# Binding the strands and loops of a small heat shock protein domain

An aspartate flanked by a phenylalanine and a lysine marks one side of this binding site, placing a negative charge in a loop near a set of leucine- and isoleucine-rich strands. The target is a bacterial SHSP domain-containing protein, and its partner is a 70-residue minibinder. Every structure and binding outcome described here is computed rather than measured.

Target sequence: MTTPQQQEMPIIPYDIYESPQELVLFLPLGGVKKESLTLSIKDYKLVIRGERAQPILKDNLIPIKESCYRGPIHQEIDLPPQVYFDKIHSKLSPDNTLQVIVPKALIPEKIALEVEYDAG

Starting binder: GPVFNLKLPPKEMLEYLKEAIKNPKAGEIIIPIVNEDEYTPEQLKEVKELRPKYLRAMMRANREAEEAAQ

Here is the predicted structure of the unmutated complex.
Amino acid sequence: MTTPQQQEMPIIPYDIYESPQELVLFLPLGGVKKESLTLSIKDYKLVIRGERAQPILKDNLIPIKESCYRGPIHQEIDLPPQVYFDKIHSKLSPDNTLQVIVPKALIPEKIALEVEYDAG
Amino acid sequence: GPVFNLKLPPKEMLEYLKEAIKNPKAGEIIIPIVNEDEYTPEQLKEVKELRPKYLRAMMRANREAEEAAQ
């Protein structure tokens, strides 16, 4: 039995950095058409969509190996509950790395000290 | 809701934000991605002012829709 090999939509790798004030996400979106890139919030998740286009090839190139995903991309990232959605902003670098900055609500010092004695 | 391309030319982006603030609709909230190289300094100042107003209006519309559904 021969099962057709279909290229699955990849999970886009991303990094999340955190401080008490914010989350900062870095998503490498190389090959994504910039005009297709959409960043949105749905059901308290950060949603990234776009299209990864086929490269432009010279007429005399013959495919030897084609394993890179081409087509629509879709990534959802859960956001913690204590973020300021109205202050989310993003920056797309020239190398097509998307940076998303997600400010957090401040955590009062008194609450942090009380958690220190929660061990039984 | 409307199909939105994140990379709108500056004039169209500003018009989109102003219209959404005026008539916000519940649902998926598009977060504008701004390529600053395409904006004049005046346009960039305006988009930075409008973006939080837009996001707050959209968030309020979602909260109102959730309350109405209970």

At the start, a binder loop spanning E28 to I33 runs along the target's T38 to K42 strand. The binder's N-terminal loop meets target K34 and E35, and its second helix lies against target F85 and D86. Each step mutates the running best binder and is carried forward only if it comes out ahead.

## The loop along the target strand

What happens with E to F at position 28, in the loop, and R to F at position 51, in the second helix? Predicted affinity falls. Binder E28 hydrogen-bonds to target S40, rests against K42 and forms a salt bridge with R49, while binder R51 only grazes target I88 and H89. Phenylalanine offers neither charge nor hydrogen bonding, a plausible cost, but the variant has no reliable pose and either mutation could be responsible.

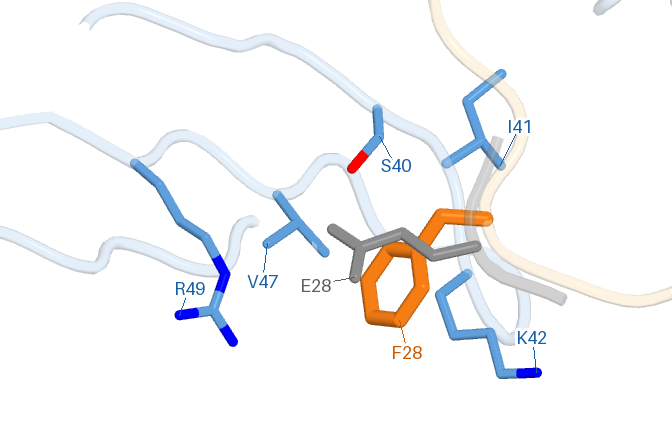
E to F at position 28, with the old side chain gray, the new one orange, and target residues including S40, K42 and R49 blue. The close-ups each come from a single predicted structure, whose polar contacts are dashed; some don't hold up in repeat predictions, and the text doesn't count them.

How does E to Y at position 28 fare alone? It comes out behind in the prediction, and the model cannot place it with confidence. Tyrosine can hydrogen-bond, but it is bulky and neutral, so it probably cannot replace glutamate opposite target R49.

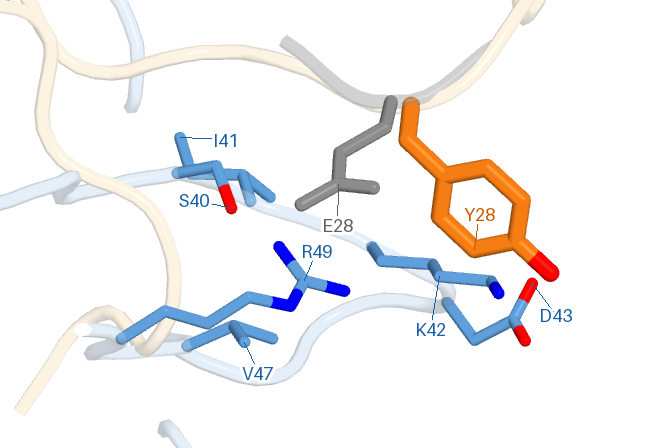
E to Y at position 28, overlaid on the earlier pose beside target S40, K42 and R49.

What follows from I to T at both loop positions 31 and 33? The variant is less likely to bind, by the model. Binder I31 nestles among target L39, S40, I41 and I88, and binder I33 covers target L37 and L39. No dependable pose emerges for the threonines, which are presumably too small and polar for this largely hydrophobic surface.

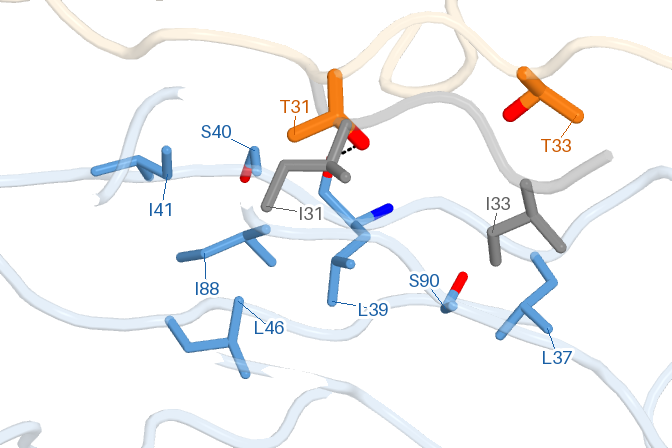
I to T at positions 31 and 33, with target L37, L39, I41 and I88.

What about E to D at position 28 with P to H at position 32, in the same loop? The pair is predicted to weaken binding, and its placement is uncertain. Aspartate keeps the charge but may be too short to reach target S40 and R49. Binder P32 only brushes target S90, though its ring may stiffen the loop, so the cause remains open.

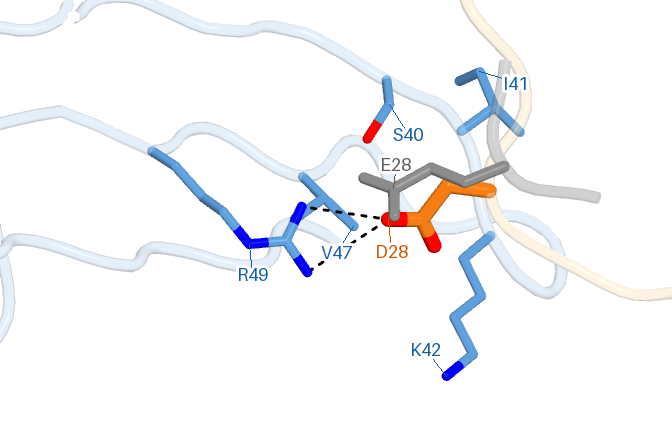
E to D at position 28, facing target S40, K42 and R49.

## The second helix and the neighbouring loops

Does R to N at position 56, in the second helix, make a difference? Predicted affinity stays about the same, and the starting design remains the running best. Asparagine still leans on target D86 but gives up arginine's salt bridge to it, suggesting that this charge pair contributes little.

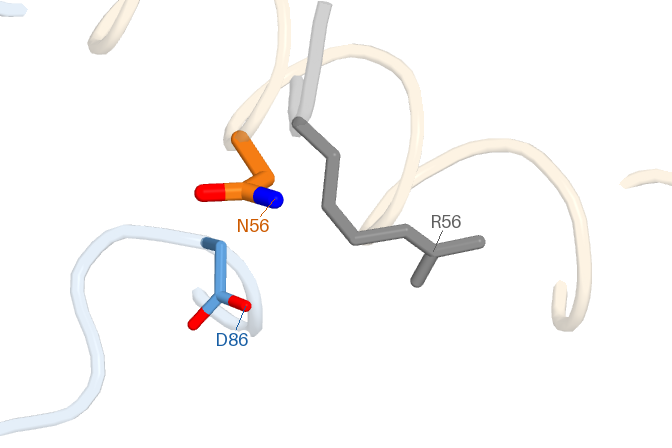
R to N at position 56, next to target D86.

Where do two loop mutations, I to V at position 30 and N to Q at position 35, leave the design? It comes out ahead in the prediction and becomes the running best. Valine touches target T38 as isoleucine does, and the longer glutamine hydrogen-bonds to target K34, where asparagine has no steady partner. Binder P32 and V34 also gain backbone hydrogen bonds to target S90 and L92, and binder E36 meets target K91. Engaging this second strand may explain the gain, though neither mutation can be credited alone.

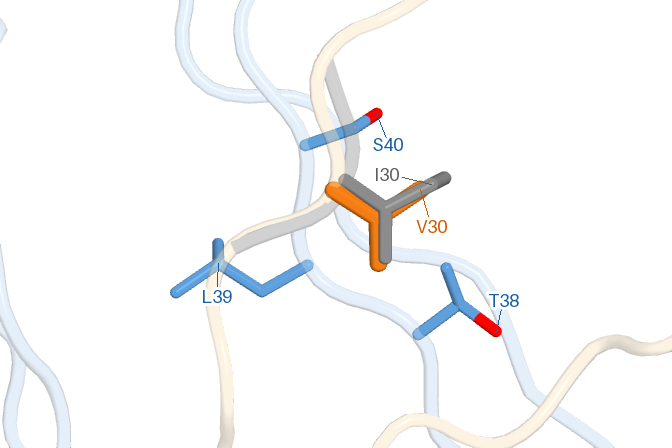
I to V at position 30, alongside target T38, L39 and S40.

How does the model judge N to E at position 5 with V to I at position 34, both in loops? Predicted affinity drops. Either residue at position 5 only skims target E35 and T38, although glutamate brings a like charge toward E35. Binder V34 pairs its backbone with target S90 and L92, whereas isoleucine keeps only the L92 pairing, and binder E36 loses its salt bridge to target K91. A looser hold on that strand is a possible cause.

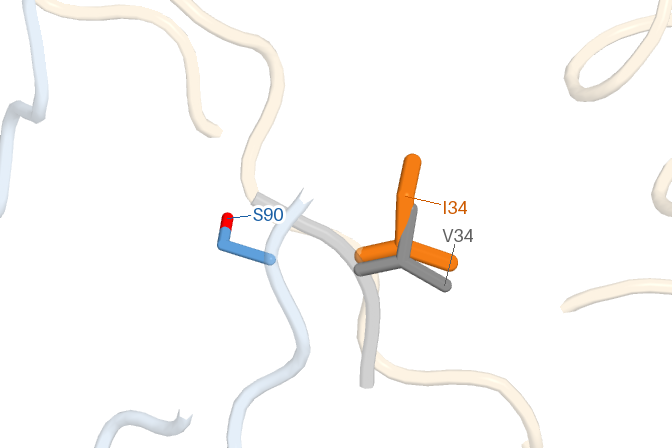
V to I at position 34, near target S90.

What does R to E at position 56 do? It is predicted to weaken binding. The salt bridge to target D86 gives way to two negative charges close together. Since asparagine is tolerated here, repulsion is a likelier explanation than the missing bridge.

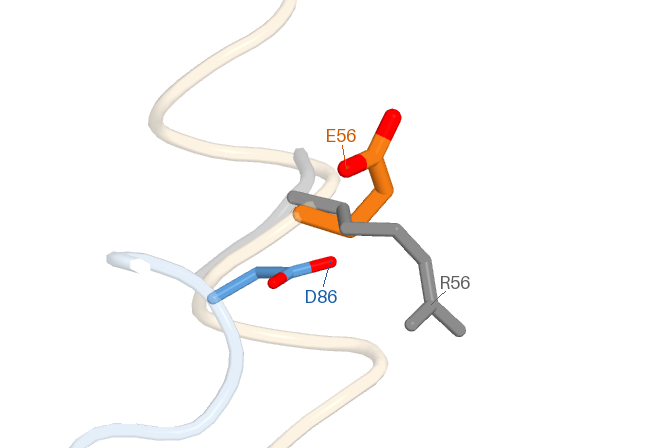
R to E at position 56, opposite target D86.

Does D to E at position 37, in the binder's loop, matter? Predicted affinity rises, and the mutation joins the running best. Both side chains are acidic and make only glancing contact with target P94, so the contacts do not explain the improvement.

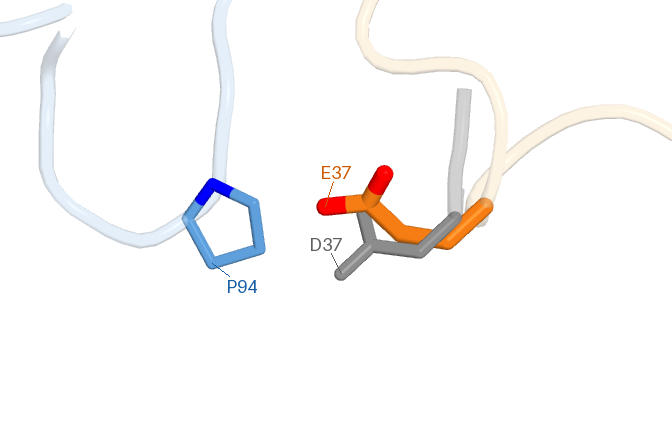
D to E at position 37, beside target P94.

What comes of I to L at position 29, in the loop, with L to Y at position 55, in the second helix? The variant falls far behind in the prediction. Leucine keeps the backbone hydrogen bond to target I41 and adds packing there. Tyrosine keeps the contact with target D86 and reaches I88, bonding to its backbone. However, binder P32 loses its bond to target S90, and binder Q35 leaves target L92. The new contacts may come at the expense of the loop's fit.

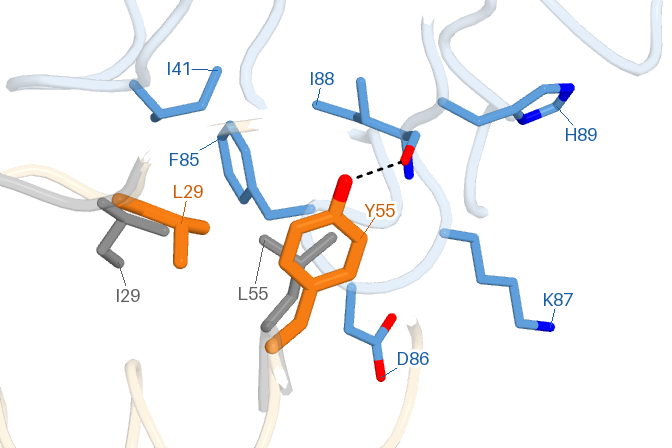
L to Y at position 55 and I to L at position 29, with target I41, D86 and I88.

## The N-terminal loop and its surroundings

What is the effect of N to S at position 5 with M to E at position 59, in the second helix? The prediction is essentially level, so neither is kept. In the running best, binder N5 touches target E35 and hydrogen-bonds to its backbone, and serine preserves that bond. Glutamate retains methionine's contact with target F85 but not with D86. The surviving contacts appear to suffice.

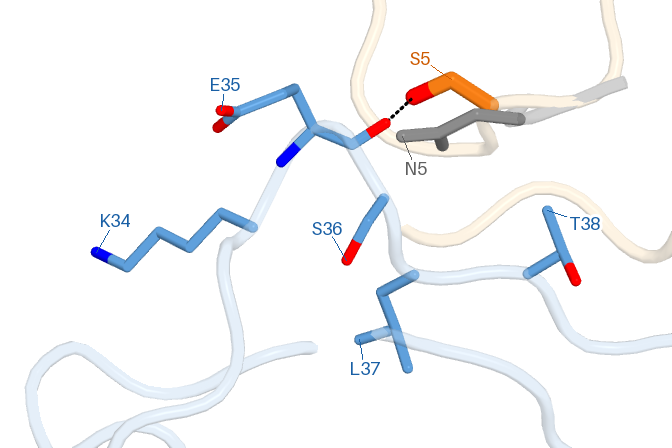
N to S at position 5, by the target stretch from K34 to T38.

How do N to K at position 5 and I to S at position 29 fare together? Predicted affinity falls steeply. With no trustworthy pose, it is unclear what becomes of the hydrogen bonds from these positions to target E35 and I41. Serine favors an extended backbone less than isoleucine does and might loosen the strand pairing, but the lysine could also contribute.

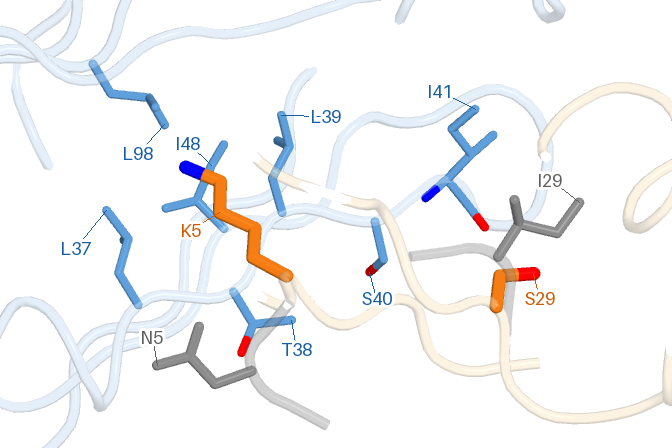
N to K at position 5 and I to S at position 29, overlaid on the earlier pose with target L37 to I41.

What results from F to P at position 4 and V to P at position 30, both in loops? This design is more likely to bind, by the model, and both prolines enter the running best. Position 4 remains at the fringe of target T38, while position 30 trades packing on T38 for light contact with target L39 and S40. Binder N5 gains a hydrogen bond to the backbone of target L37, and binder E28 and I31 settle against target K42 and S40, respectively. One or both prolines may hold the loops in a suitable shape.

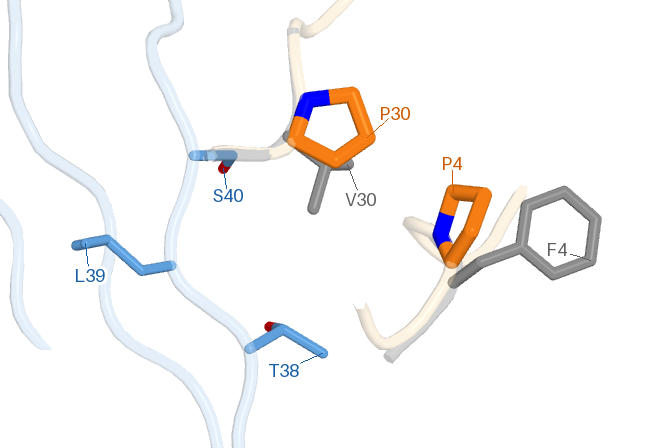
V to P at position 30 and F to P at position 4, near target T38, L39 and S40.

And M to E at position 59 with A to K at position 68, both in the second helix? Predicted binding hardly moves, and the running best stands. Glutamate again keeps contact with target F85 and loses D86, while neither residue at position 68 steadily touches the target. Contacts gained and lost elsewhere may offset each other.

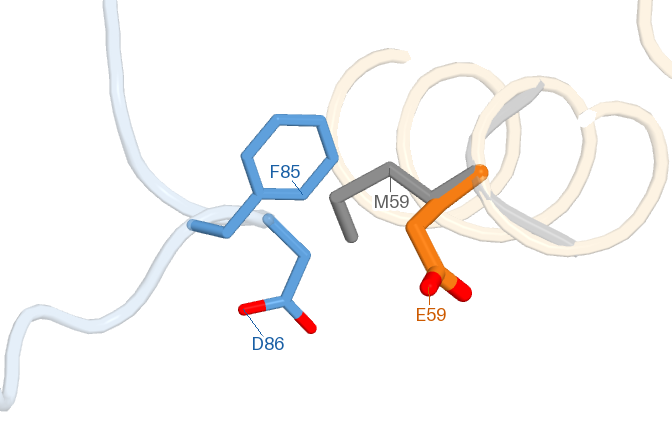
M to E at position 59, beside target F85 and D86.

What does K to L at position 7, in the N-terminal loop, bring? It is predicted to strengthen binding and is carried forward. The binder's lysine lies against target K34, another positive residue. Leucine keeps that contact without the charge and also reaches target L92, while binder I33 gains contact with target K91 and L92. Less repulsion and better hydrophobic packing probably both help.

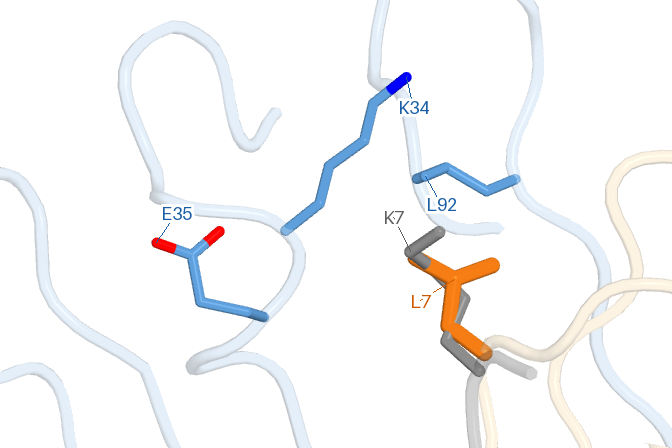
K to L at position 7, with target K34, E35 and L92.

How does L to Y at position 7 compare? It comes out behind in the prediction. Tyrosine touches target K34 and L92 as leucine does, but binder I33 loses target K91, and binder Q35 exchanges packing on target L92 for a hydrogen bond to K34. The larger ring may crowd its neighbours.

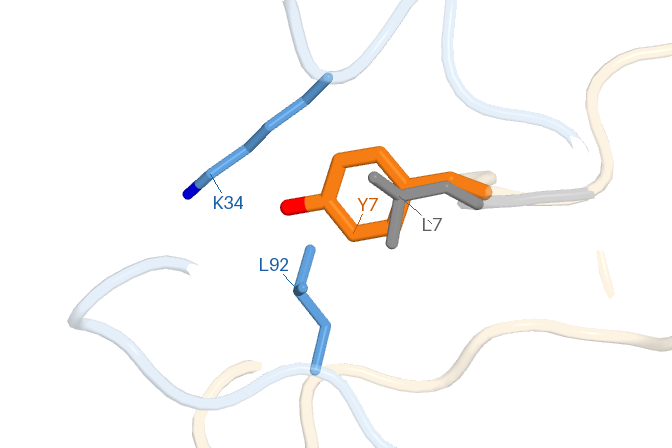
L to Y at position 7, beside target K34 and L92.

## The helix face and the central loop

What happens with L to K at position 55, in the second helix? Predicted affinity declines. Lysine still contacts target D86 and adds a hydrogen bond to the backbone of target I88, but binder I31 loses its packing on I88 and binder E28 shifts its contacts. As with tyrosine here, reaching that backbone may disturb the central loop.

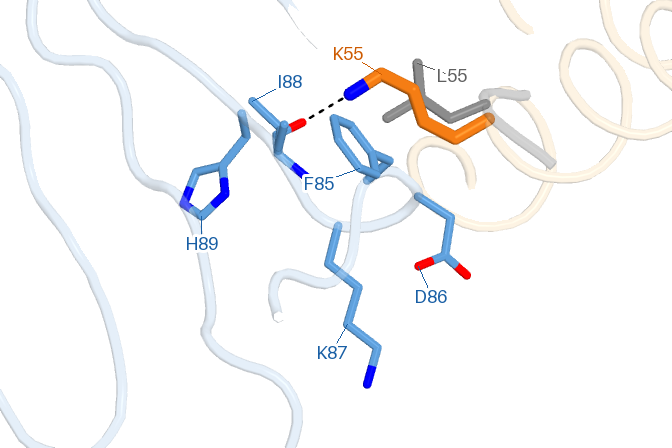
L to K at position 55, along target F85 to H89.

Where do I to W at position 29 and P to R at position 52, in the second helix, lead? The variant is far less likely to bind, by the model. Tryptophan preserves the backbone bond to target I41 and adds packing against it. Binder P52 scarcely meets target D86, whereas arginine presses against the like-charged target K87. Repulsion, the bulky ring or both could account for the loss.

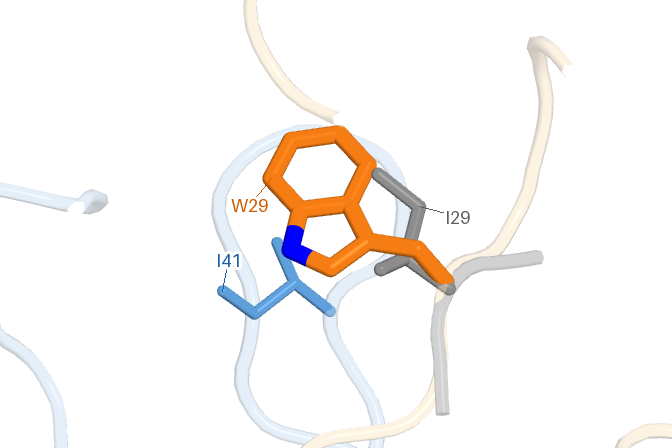
I to W at position 29, next to target I41.

What about I to N at position 33 with L to I at position 55? Predicted affinity drops sharply. Binder I33 sits among target L37, L39, K91, L92 and L98, but asparagine holds no steady contact with any of them. Isoleucine at position 55 keeps target D86 and adds F85, while binder N5 and L7 lose contacts around target K34. Vacating the hydrophobic patch seems the likeliest cause, although the two mutations are not tested separately.

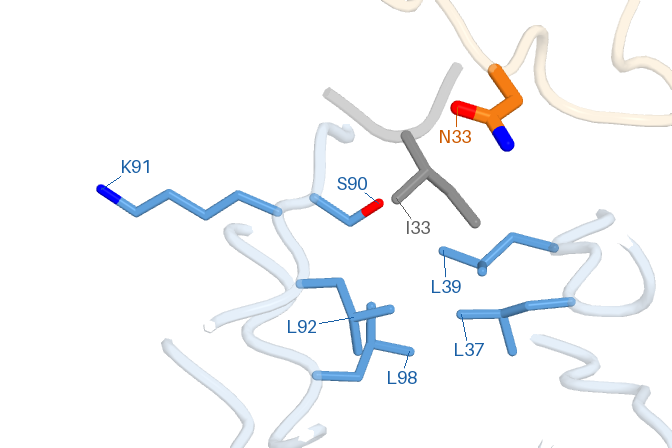
I to N at position 33, with target L37, L39, K91, L92 and L98.

## The whole interface

The best design overall is the one produced by K to L at position 7, and it comes out far ahead of the start in the prediction, with a confidently modelled interface. Relative to the start, it also carries F to P at position 4, I to P at position 30, N to Q at position 35 and D to E at position 37.

Final binder: GPVPNLLLPPKEMLEYLKEAIKNPKAGEIPIPIVQEEEYTPEQLKEVKELRPKYLRAMMRANREAEEAAQ

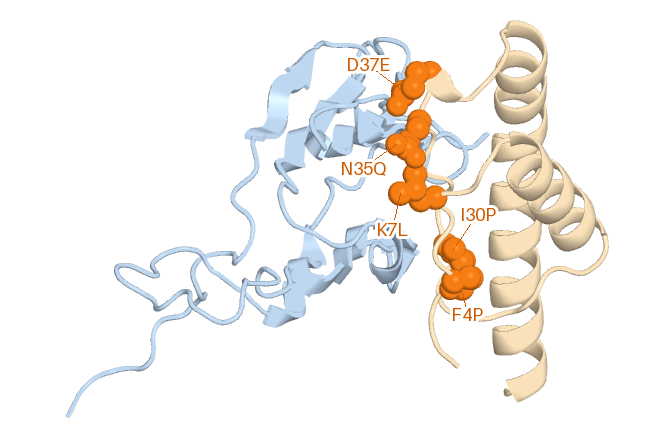
The final complex, with the target pale blue, the binder pale orange and the side chains that differ from the start as orange spheres.

The predictions favor a binder loop whose backbone pairs with two target strands: positions 29 and 31 with target I41 and L39, and position 34 with target S90 and L92. Hydrophobic isoleucines at binder positions 31 and 33 cover the adjoining nonpolar surface, and glutamates at 28 and 36 meet target R49 and K91. In the N-terminal loop, the model prefers leucine at position 7 and accepts a small, neutral hydrogen-bonding residue at 5. It also favors the prolines at 4 and 30 as a pair, and glutamate at 37 for reasons the contacts leave unclear.

On the binder's helix, leucine at position 55 fares best against target D86, while 56 tolerates asparagine and 59 appears to tolerate glutamate. The predictions argue against aromatics at 28, lysine or tyrosine at 7, lysine at 55 and a negative charge at 56. Polar residues at 31 and 33 and replacements for binder I29 also look unfavorable, though that evidence comes entirely from paired mutations.